Researcher: The target is a hydrogenase maturation protease from Bacteria, and the sequence used may be just one domain of it.
Target sequence: MKRTVVIGVGNEFRGDDGAGRMTARRLTETDLRGVDIFESSGEALSLMQCWADADRVILIDASSTGLPPGTVQRFDASQHPLPSRLFHTSTHAFSVAEAIEMARSLTALPPTVIVFGIEGANFDHGTGLTPEAEGGVSKALQHILTELS
Starting binder, a minibinder of 83 residues: SRIAELRRRLERAVARARREGGTDESFAEAVEIFERIAAEGKVPPEYARRAIESYRRSGDLDLAAELLLFMAELVDKRDRRRQ

Here is the predicted structure of the unmutated complex.
Amino acid sequence: MKRTVVIGVGNEFRGDDGAGRMTARRLTETDLRGVDIFESSGEALSLMQCWADADRVILIDASSTGLPPGTVQRFDASQHPLPSRLFHTSTHAFSVAEAIEMARSLTALPPTVIVFGIEGANFDHGTGLTPEAEGGVSKALQHILTELS
Amino acid sequence: SRIAELRRRLERAVARARREGGTDESFAEAVEIFERIAAEGKVPPEYARRAIESYRRSGDLDLAAELLLFMAELVDKRDRRRQ
Repeated sequence: MKRTVVIGVGNEFRGDDGAGRMTARRLTETDLRGVDIFESSGEALSLMQCWADADRVILIDASSTGLPPGTVQRFDASQHPLPSRLFHTSTHAFSVAEAIEMARSLTALPPTVIVFGIEGANFDHGTGLTPEAEGGVSKALQHILTELS
Repeated sequence: SRIAELRRRLERAVARARREGGTDESFAEAVEIFERIAAEGKVPPEYARRAIESYRRSGDLDLAAELLLFMAELVDKRDRRRQ
């Protein structure tokens, strides 16, 4: 059985930047087999440790692209880089997109890499998701369950 | 192996850099050793400099050290697969 890793990415103390983590937490509440579920700040070392030796990784992160909040986008980064300005800005050494490219060059990227972006409305300091981001989490969860089926 | 010996030297250089507070100067030896590892393993060497610079901005020097060591392990692993 191929090993799938799901990583919910974000900072839960920055409003809708917690959407990826919330999606992962809800996915953990399902009864899935052959899927390892992690949460990460999006720091490159953490991501690479989480997806080490996986056959497929599914990343979930909040996006800030100007689309209506709650919009869910799916990107396939298996063969091609993600756009560099897709996700909410971080203080990390590498963005998620850059961590993927570094891992690719080191032959440490899973052969299948899927990224879901949940468009956020509010990234101010504080916990909790806007209603729009909550809806985005629900949609992303459904997309991921379909991806895993 | 040559990469394995270079990794041992990298570990010592990183340990010294951590003791000295993680300045660009303190990591200079570690960067040089990683660049040699990367050359031996035929991977891009510039990630070491970028990791150190970016983590200095965040103030998380231990993460920079850990990433550098992890990348060197991956280069070694990649090189062994190609042999």
Structures and outcomes alike are computed, not measured: the effects discussed here are what a structure prediction model expects, and real binding may differ. The starting binder is the first reference. For trial 1, does S54I+F70I+V75F help or hurt?

Modeller: Hurts, and by a large predicted margin, so the reference stays. In the reference, S54 on binder helix 3 hydrogen-bonds to the backbone of the target's A93, and F70 on helix 4 sits against the target's L45, M48 and Q49. V75, also on helix 4, makes only slight contact with target L106. The model can't place the variant's interface with confidence. Isoleucine at 54 has no polar group in its side chain to keep that hydrogen bond, which may contribute, but the three mutations can't be separated.

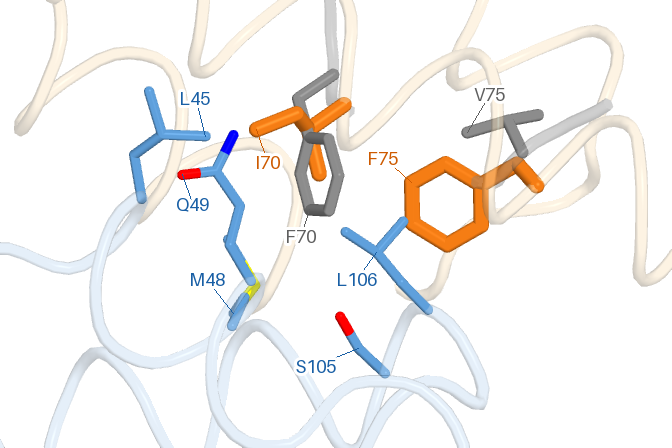
Close-up of F70I and V75F, the variant laid onto the earlier design's pose, with old side chains gray, new ones orange, and target residues L45, M48, Q49, S105 and L106 blue. Throughout, dashed lines are the polar contacts of just the one model drawn; the text counts only contacts that most of the models share.

Researcher: Trial 2 keeps S54I and pairs it with a different partner, L67A. Is the interaction with the target likely to be reinforced by S54I+L67A?

Modeller: No, it is likely undermined, and severely. The reference is unchanged. L67, on binder helix 4, lies against L45 and F94 of the target. Alanine is much smaller, so it probably gives up most of that greasy contact, while S54I again removes the serine that bonds to A93. The variant gets no trustworthy placement, so which mutation costs more stays open.

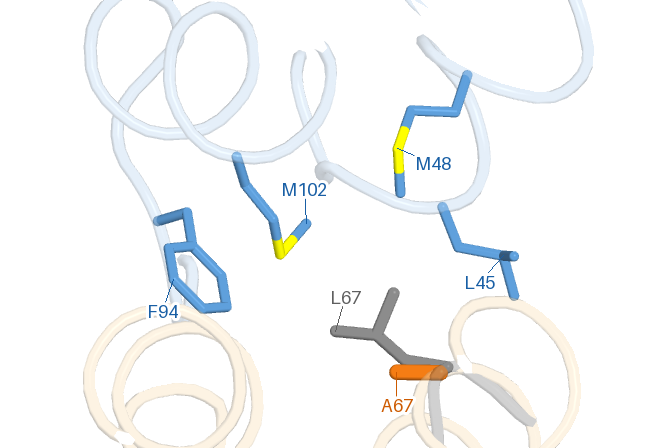
Close-up of L67A, the variant laid onto the earlier design's pose, with target residues L45, M48, F94 and M102.

Researcher: Trial 3 is A51G+L63F. What's the likely effect of A51G+L63F?

Modeller: Likely a heavy loss in binding, so the reference carries on as before. A51 is on helix 3 and only grazes the target's F94. L63, on helix 4, rests against the target's E43. With the variant's pose uncertain, there are no dependable new contacts to read. One possible factor is that glycine tends to loosen a helix, though the larger ring at 63 could matter just as much.

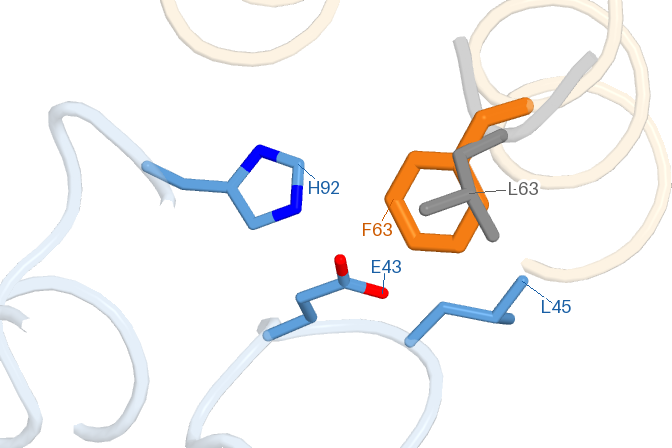
Close-up of L63F, with target residues E43, L45 and H92.

Researcher: Trial 4 is V43I+S58L+L67I. If we swap in the V43I+S58L+L67I variant, does the binder hold onto the target any differently?

Modeller: Yes, it is predicted to lose hold, though less drastically than the variants so far. The reference stays. This time the pose is readable. I43, in the loop before helix 3, keeps V43's contact with target L106. L58, on helix 3, picks up a faint touch on T91 and A93, where S58 had no steady contact. The visible loss is at 67: leucine lies against target L45 and F94, while isoleucine only brushes E43. That lost greasy contact is the likeliest reason.

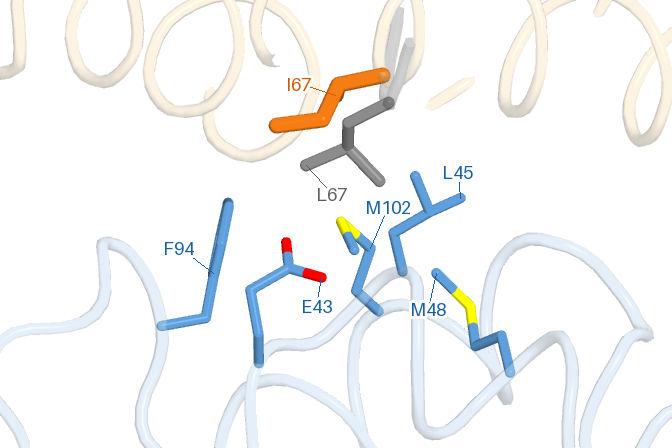
Close-up of L67I, with target residues E43, L45, M48, F94 and M102.

Researcher: Trial 5 is P44Y+L67W+R78S. For the P44Y+L67W+R78S variant, indicate the direction of any change in binding to the target.

Modeller: Sharply downward: binding is expected to deteriorate, and the reference holds. P44, in the loop, sits against the target's S105. L67 covers L45 and F94, and R78, near the end of helix 4, contacts L106 and T107 and hydrogen-bonds to T107. None of the replacements can be located reliably. Serine is far shorter than arginine, so R78S probably gives up reach, but the bulkier side chains at 44 and 67 may be equally to blame.

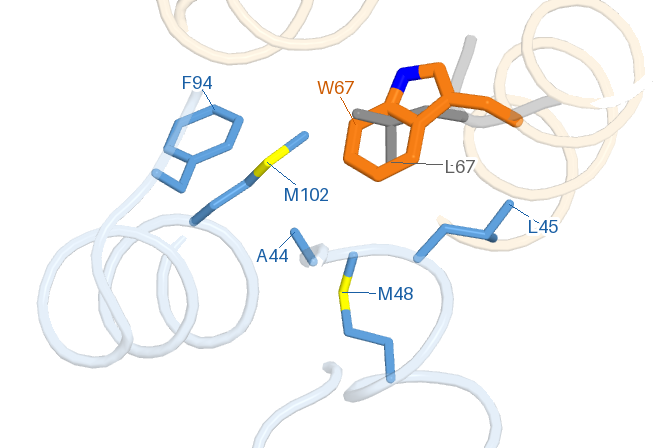
Close-up of L67W, with target residues A44, L45, M48, F94 and M102.

Researcher: Trial 6 is R50T+Y55T, both on helix 3. Does R50T+Y55T help or hurt?

Modeller: Hurts, with a large predicted drop, and the reference is kept. R50 forms a salt bridge with the target's E98 and also lies against F94. Y55 has only light contact with target E43, A44 and L45. The variant has no reliable pose, but threonine carries no charge, so it can't replace the salt bridge. That is a plausible main cause, with Y55T's share unknown.

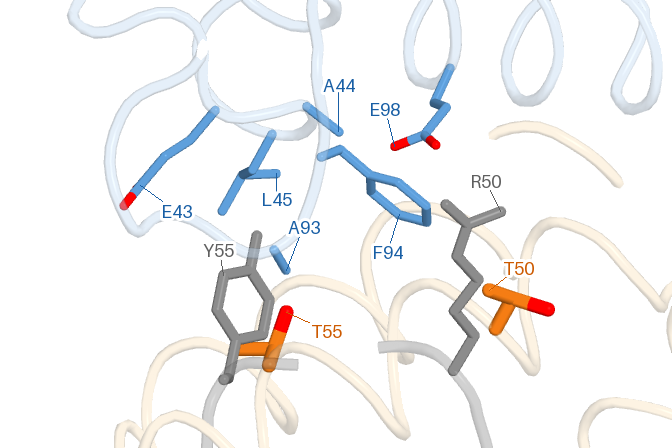
Close-up of R50T and Y55T, with target residues E43, A44, L45, A93, F94 and E98.

Researcher: Trial 7 puts phenylalanine at two positions, R50F+M71F. Is the interaction with the target likely to be reinforced by R50F+M71F?

Modeller: No, likely undermined, again by a wide margin, so the reference doesn't move. R50 is the salt-bridge partner of target E98, and M71, on helix 4, sits against the target's M102 and L106. Phenylalanine could still offer a greasy surface to F94, but it can't pair with E98's charge. The interface is too uncertain to show what F71 does.

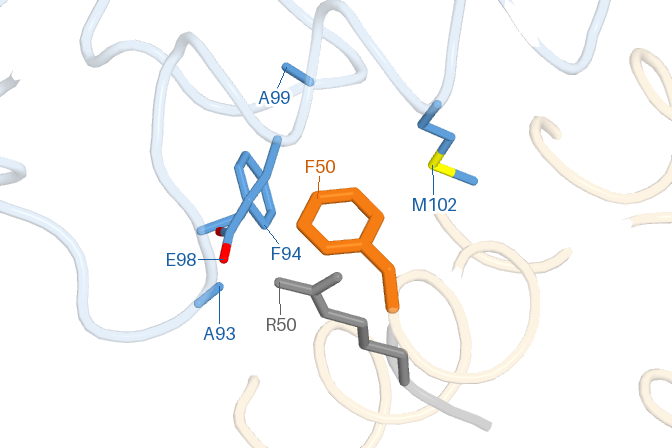
Close-up of R50F, with target residues A93, F94, E98, A99 and M102.

Researcher: Trial 8 is E66R+L74P, both on helix 4. What's the likely effect of E66R+L74P?

Modeller: Likely a large loss in binding, leaving the reference in place. E66 makes only slight contact with the target's L45, while L74 rests against A108. The variant's contacts can't be trusted. Proline within a helix usually disrupts it, so L74P may disturb the helix that carries much of this interface. The charge reversal at 66 can't be ruled out as a contributor.

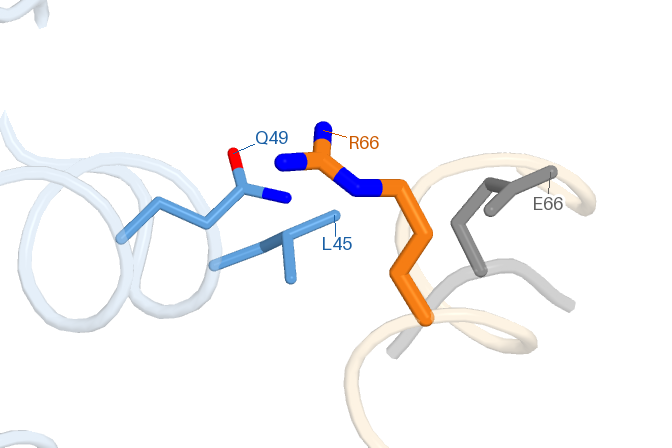
Close-up of E66R, the variant laid onto the earlier design's pose, with target residues L45 and Q49.

Researcher: Trial 9 is E66Y+F70L+L74A. If we swap in the E66Y+F70L+L74A variant, does the binder hold onto the target any differently?

Modeller: Yes, it is predicted to lose hold, and badly. The reference remains. F70 covers the target's L45, M48 and Q49, L74 meets A108, and E66 lightly touches L45. Leucine keeps F70's greasy character but not its ring, and alanine at 74 is simply smaller. Reduced contact at both places is a reasonable suspicion, but the model offers no firm pose to confirm it.

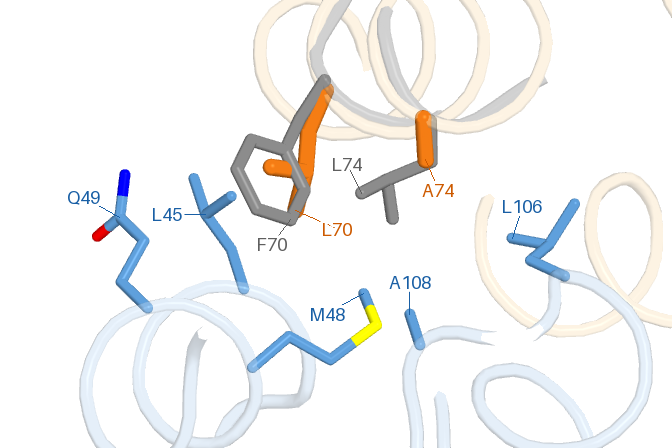
Close-up of F70L and L74A, the variant laid onto the earlier design's pose, with target residues L45, M48, Q49, L106 and A108.

Researcher: Trial 10 returns to isoleucine at 70, now as F70I+R81T. For the F70I+R81T variant, indicate the direction of any change in binding to the target.

Modeller: Downward: binding is expected to deteriorate, clearly but not as steeply as in most trials so far. The reference stays. Here the contacts can be read. I70 still meets the target's L45 but loses M48 and Q49, which suggests that the aromatic ring was covering ground isoleucine can't. R81, near the end of helix 4, had a slight contact with target T107, and T81 has none.

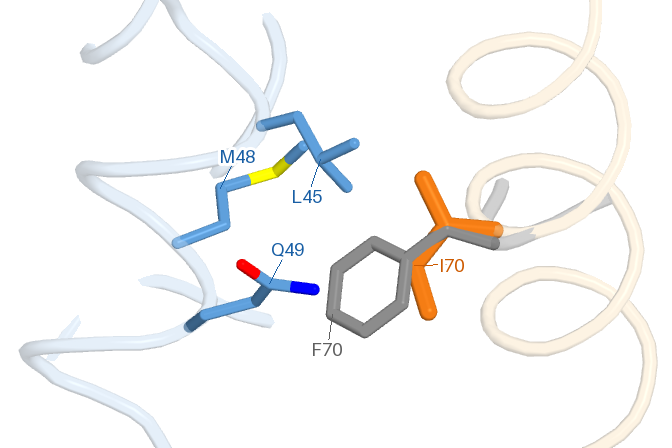
Close-up of F70I, with target residues L45, M48 and Q49.

Researcher: Trial 11 is V43W+F70S+V75N. Does V43W+F70S+V75N help or hurt?

Modeller: Hurts, with a large predicted penalty, and the reference is retained. V43 contacts the target's L106, V75 grazes the same residue, and F70 covers L45, M48 and Q49. Serine at 70 is small and polar, a poor replacement for a ring among those residues, so it may well matter most. With no dependable pose, that remains a guess.

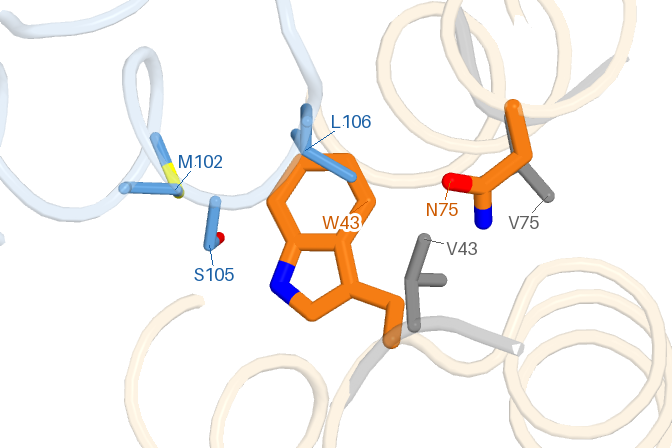
Close-up of V43W and V75N, the variant laid onto the earlier design's pose, with target residues M102, S105 and L106.

Researcher: Trial 12 is S58Q+F70Y. Is the interaction with the target likely to be reinforced by S58Q+F70Y?

Modeller: Yes, likely reinforced, and this variant becomes the new reference, carrying both mutations. Y70 keeps all three of F70's target contacts, L45, M48 and Q49. Q58 lightly touches the target's E43, H92 and A93, where S58 had nothing steady. Elsewhere, the binder's R78 gains a hydrogen bond to the backbone of target S105. Tyrosine keeps the ring and adds a polar group, which may suit this mixed surface, but the gain can't be assigned to either mutation alone.

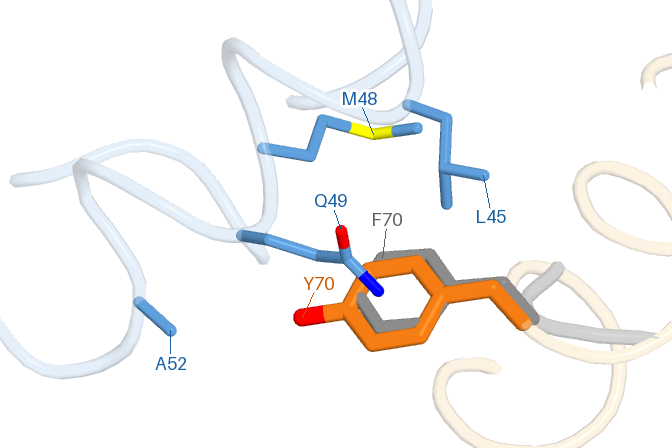
Close-up of F70Y, with target residues L45, M48, Q49 and A52.

Researcher: From the new reference, trial 13 is R50N+Q58A. What's the likely effect of R50N+Q58A?

Modeller: Likely a large loss in binding, so the trial 12 design remains the reference. R50 was bridging to the target's E98 and resting against F94. N50 has no salt bridge and only a weak touch on F94. A58 keeps a trace of contact with target H92 but loses E43 and A93. Asparagine is shorter and uncharged, so the missing charge pair is the likelier explanation, though Q58A may add to it.

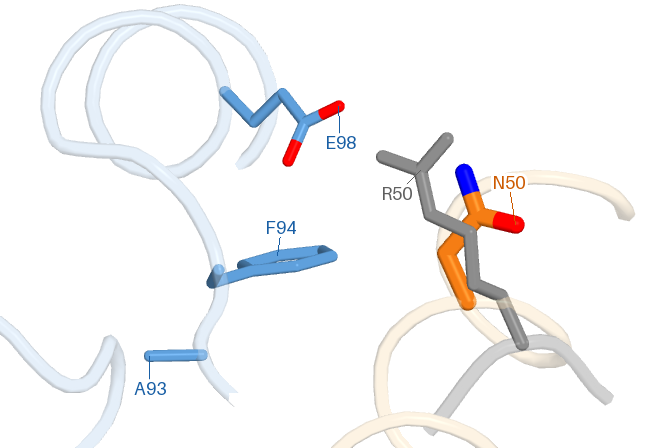
Close-up of R50N, with target residues A93, F94 and E98.

Researcher: Trial 14 is V43Q+P44D+Q58S. If we swap in the V43Q+P44D+Q58S variant, does the binder hold onto the target any differently?

Modeller: Yes, it is predicted to lose hold by a wide margin, and the reference stands. Locally, little looks wrong. Q43 still meets the target's L106 and gains a hydrogen bond to T107, D44 keeps P44's light touch on S105, and S58 retains a trace of contact with A93. Y55 even gains a hydrogen bond to the backbone of A44. The losses are at unmutated binder residues: R50 no longer rests against target F94, and L74 leaves L106 and A108. The contacts don't show which mutation causes that.

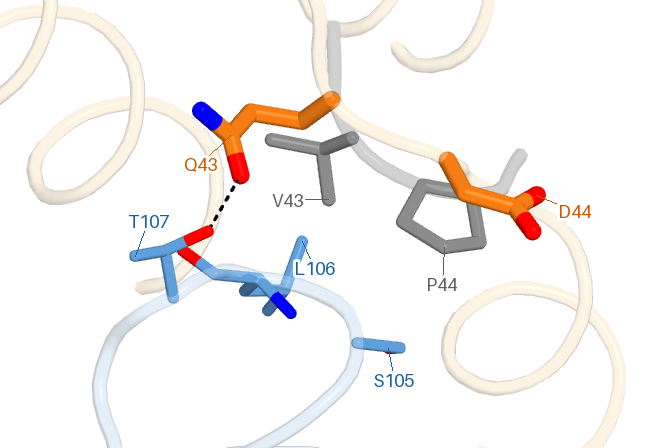
Close-up of V43Q and P44D, the old binder laid onto the new pose, with target residues S105, L106 and T107.

Researcher: Trial 15 is A51L+Y55F+L74A. For the A51L+Y55F+L74A variant, indicate the direction of any change in binding to the target.

Modeller: Strongly downward: binding is expected to deteriorate, and the reference is unchanged. L51 does gain firmer contact with the target's F94. Against that, Y55 had a hydrogen bond to E43 and contacts with E43 and A93, and F55 keeps none of them. A74 still meets L106 but loses A108. Phenylalanine lacks tyrosine's hydroxyl, so the lost hydrogen bond fits, but the smaller residue at 74 may share the blame.

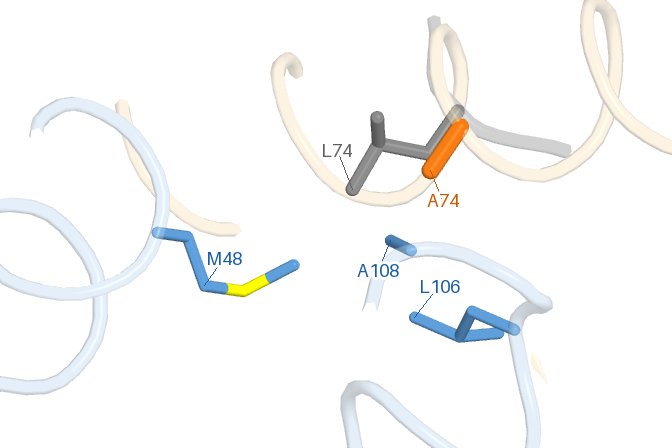
Close-up of L74A, with target residues M48, L106 and A108.

Researcher: Trial 16 is G22I+L63Q+M71W. Does G22I+L63Q+M71W help or hurt?

Modeller: Helps, according to the prediction, so all three mutations join the reference. The direct contacts don't explain it well. W71 keeps the target's L106 but gives up M102. Q63 retains a slight touch on L45 and loses the one on E43. I22, in a loop, doesn't reach the target, and neither did G22. The gains appear at unmutated binder residues: Y47 now also rests against E98, and Y55 hydrogen-bonds to the backbone of L45. Tryptophan's large ring may suit greasy L106, but no mutation here is tested alone.

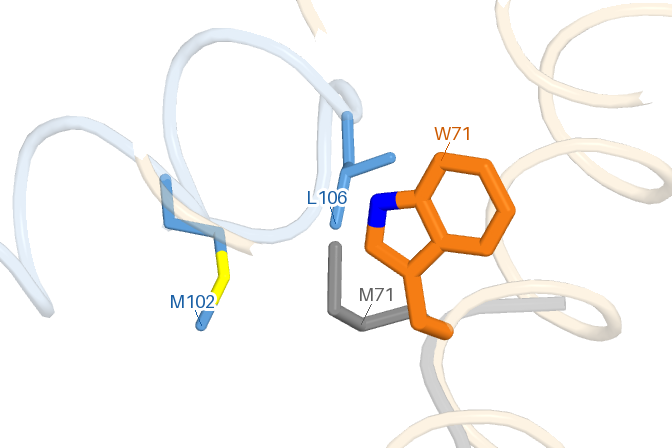
Close-up of M71W, with target residues M102 and L106.

Researcher: With that design as the reference, trial 17 is E66N+V75T+R78Y. Is the interaction with the target likely to be reinforced by E66N+V75T+R78Y?

Modeller: No, likely undermined, and heavily. The trial 16 design stays as the reference. R78 was hydrogen-bonding to the backbone of the target's S105 and touching L106 and T107, whereas Y78 keeps only L106. N66 and T75 lose the slight contacts that E66 and V75 had with L45 and L106. W71 regains M102, which evidently isn't enough. Losing arginine's long, polar reach is the clearest candidate for the drop.

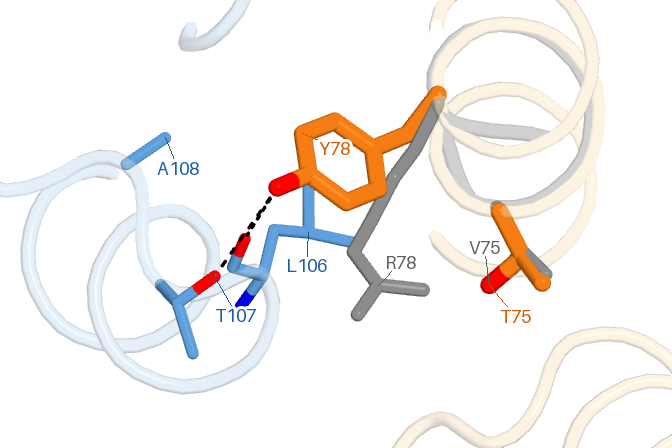
Close-up of R78Y and V75T, the old binder laid onto the new pose, with target residues L106, T107 and A108.

Researcher: Trial 18 is Y70F+V75I+R78V, which puts the starting residue back at 70. What's the likely effect of Y70F+V75I+R78V?

Modeller: Likely a large loss in binding, with no change to the reference. Y70 sits against the target's L45 and M48, V75 skims L106, and R78 holds its hydrogen bond to the backbone of S105 along with contacts to L106 and T107. The variant has no trustworthy pose. Valine has no polar group in its side chain to replace arginine's hydrogen bond, a likely contributor, while the effect of Y70F by itself stays unknown.

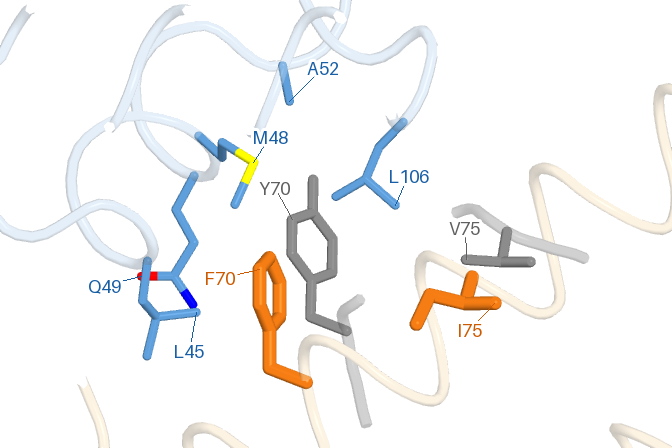
Close-up of Y70F and V75I, with target residues L45, M48, Q49, A52 and L106.

Researcher: Trial 19 is R50Y+Q58R. If we swap in the R50Y+Q58R variant, does the binder hold onto the target any differently?

Modeller: Yes, it is predicted to lose hold badly, and the reference stays. On contacts alone this is surprising. R58 gains a salt bridge with the target's E43, Y50 touches both F94 and E98, W71 regains M102, and R81 hydrogen-bonds to the backbone of T107. What disappears is R50's salt bridge with E98. The new charge pair at 58 apparently doesn't compensate, perhaps because the one at 50 matters more.

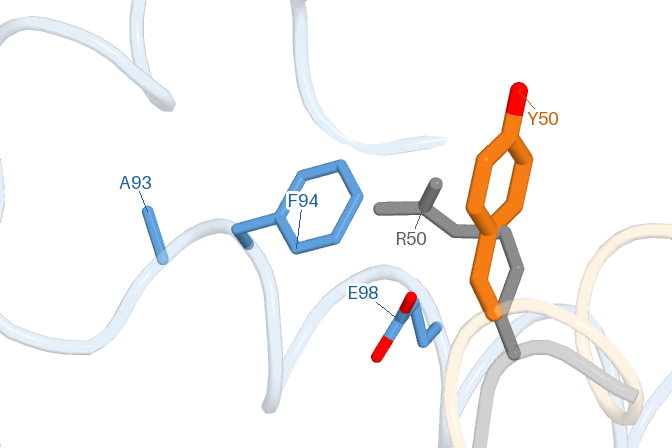
Close-up of R50Y, with target residues A93, F94 and E98.

Researcher: Which design ends up best, and how does it compare with the start?

Modeller: The trial 16 design, predicted to be far better than the starting binder. It carries G22I+S58Q+L63Q+F70Y+M71W.
Final binder: SRIAELRRRLERAVARARREGITDESFAEAVEIFERIAAEGKVPPEYARRAIESYRRQGDLDQAAELLLYWAELVDKRDRRRQ

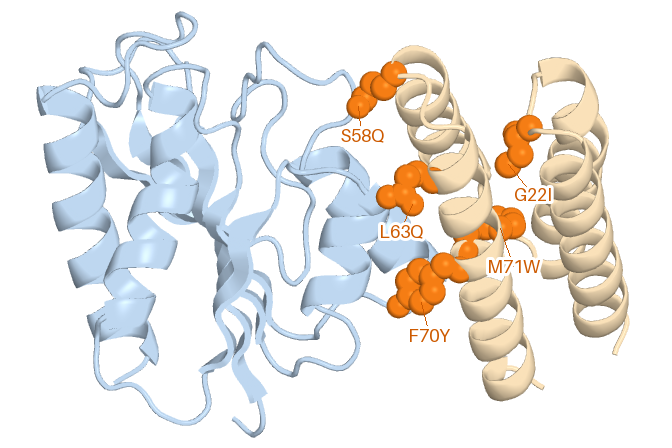
The whole final complex, with the target pale blue, the binder pale orange, and the side chains that differ from the start shown as orange spheres.

Researcher: So what does this target want from a binder?

Modeller: The predictions favor a positive charge at binder position 50, facing the target's E98 beside F94. Threonine, phenylalanine, asparagine and tyrosine all do badly there, though always with a second mutation. At 78 they favor arginine, which reaches the backbone of S105 as well as L106 and T107; serine, tyrosine and valine all appear in losing variants.

Helix 4 needs greasy contact. Leucine is the safest choice at 67, against L45, and at 74, against L106 and A108. Position 70 favors an aromatic residue over L45 and M48, with tyrosine in the best design, while isoleucine, leucine and serine all fall in losing sets. At 71, tryptophan against L106 is part of a winning set, whereas phenylalanine is in a losing one, so size may matter there.

On helix 3, tyrosine at 55 is worth keeping for its polar contacts near E43 and L45. In the loop, V43 is a sound default against L106, since none of its replacements belongs to a winning set.

What to avoid is trading away the charge at 50 or the reach at 78, shrinking the greasy residues of helix 4, or putting proline in that helix. Counting contacts is also a poor guide, because some variants gain several and are still predicted to bind worse. Nearly every lesson comes from combined mutations, so single changes at 50, 70, 71 and 78 would be the most informative next tests.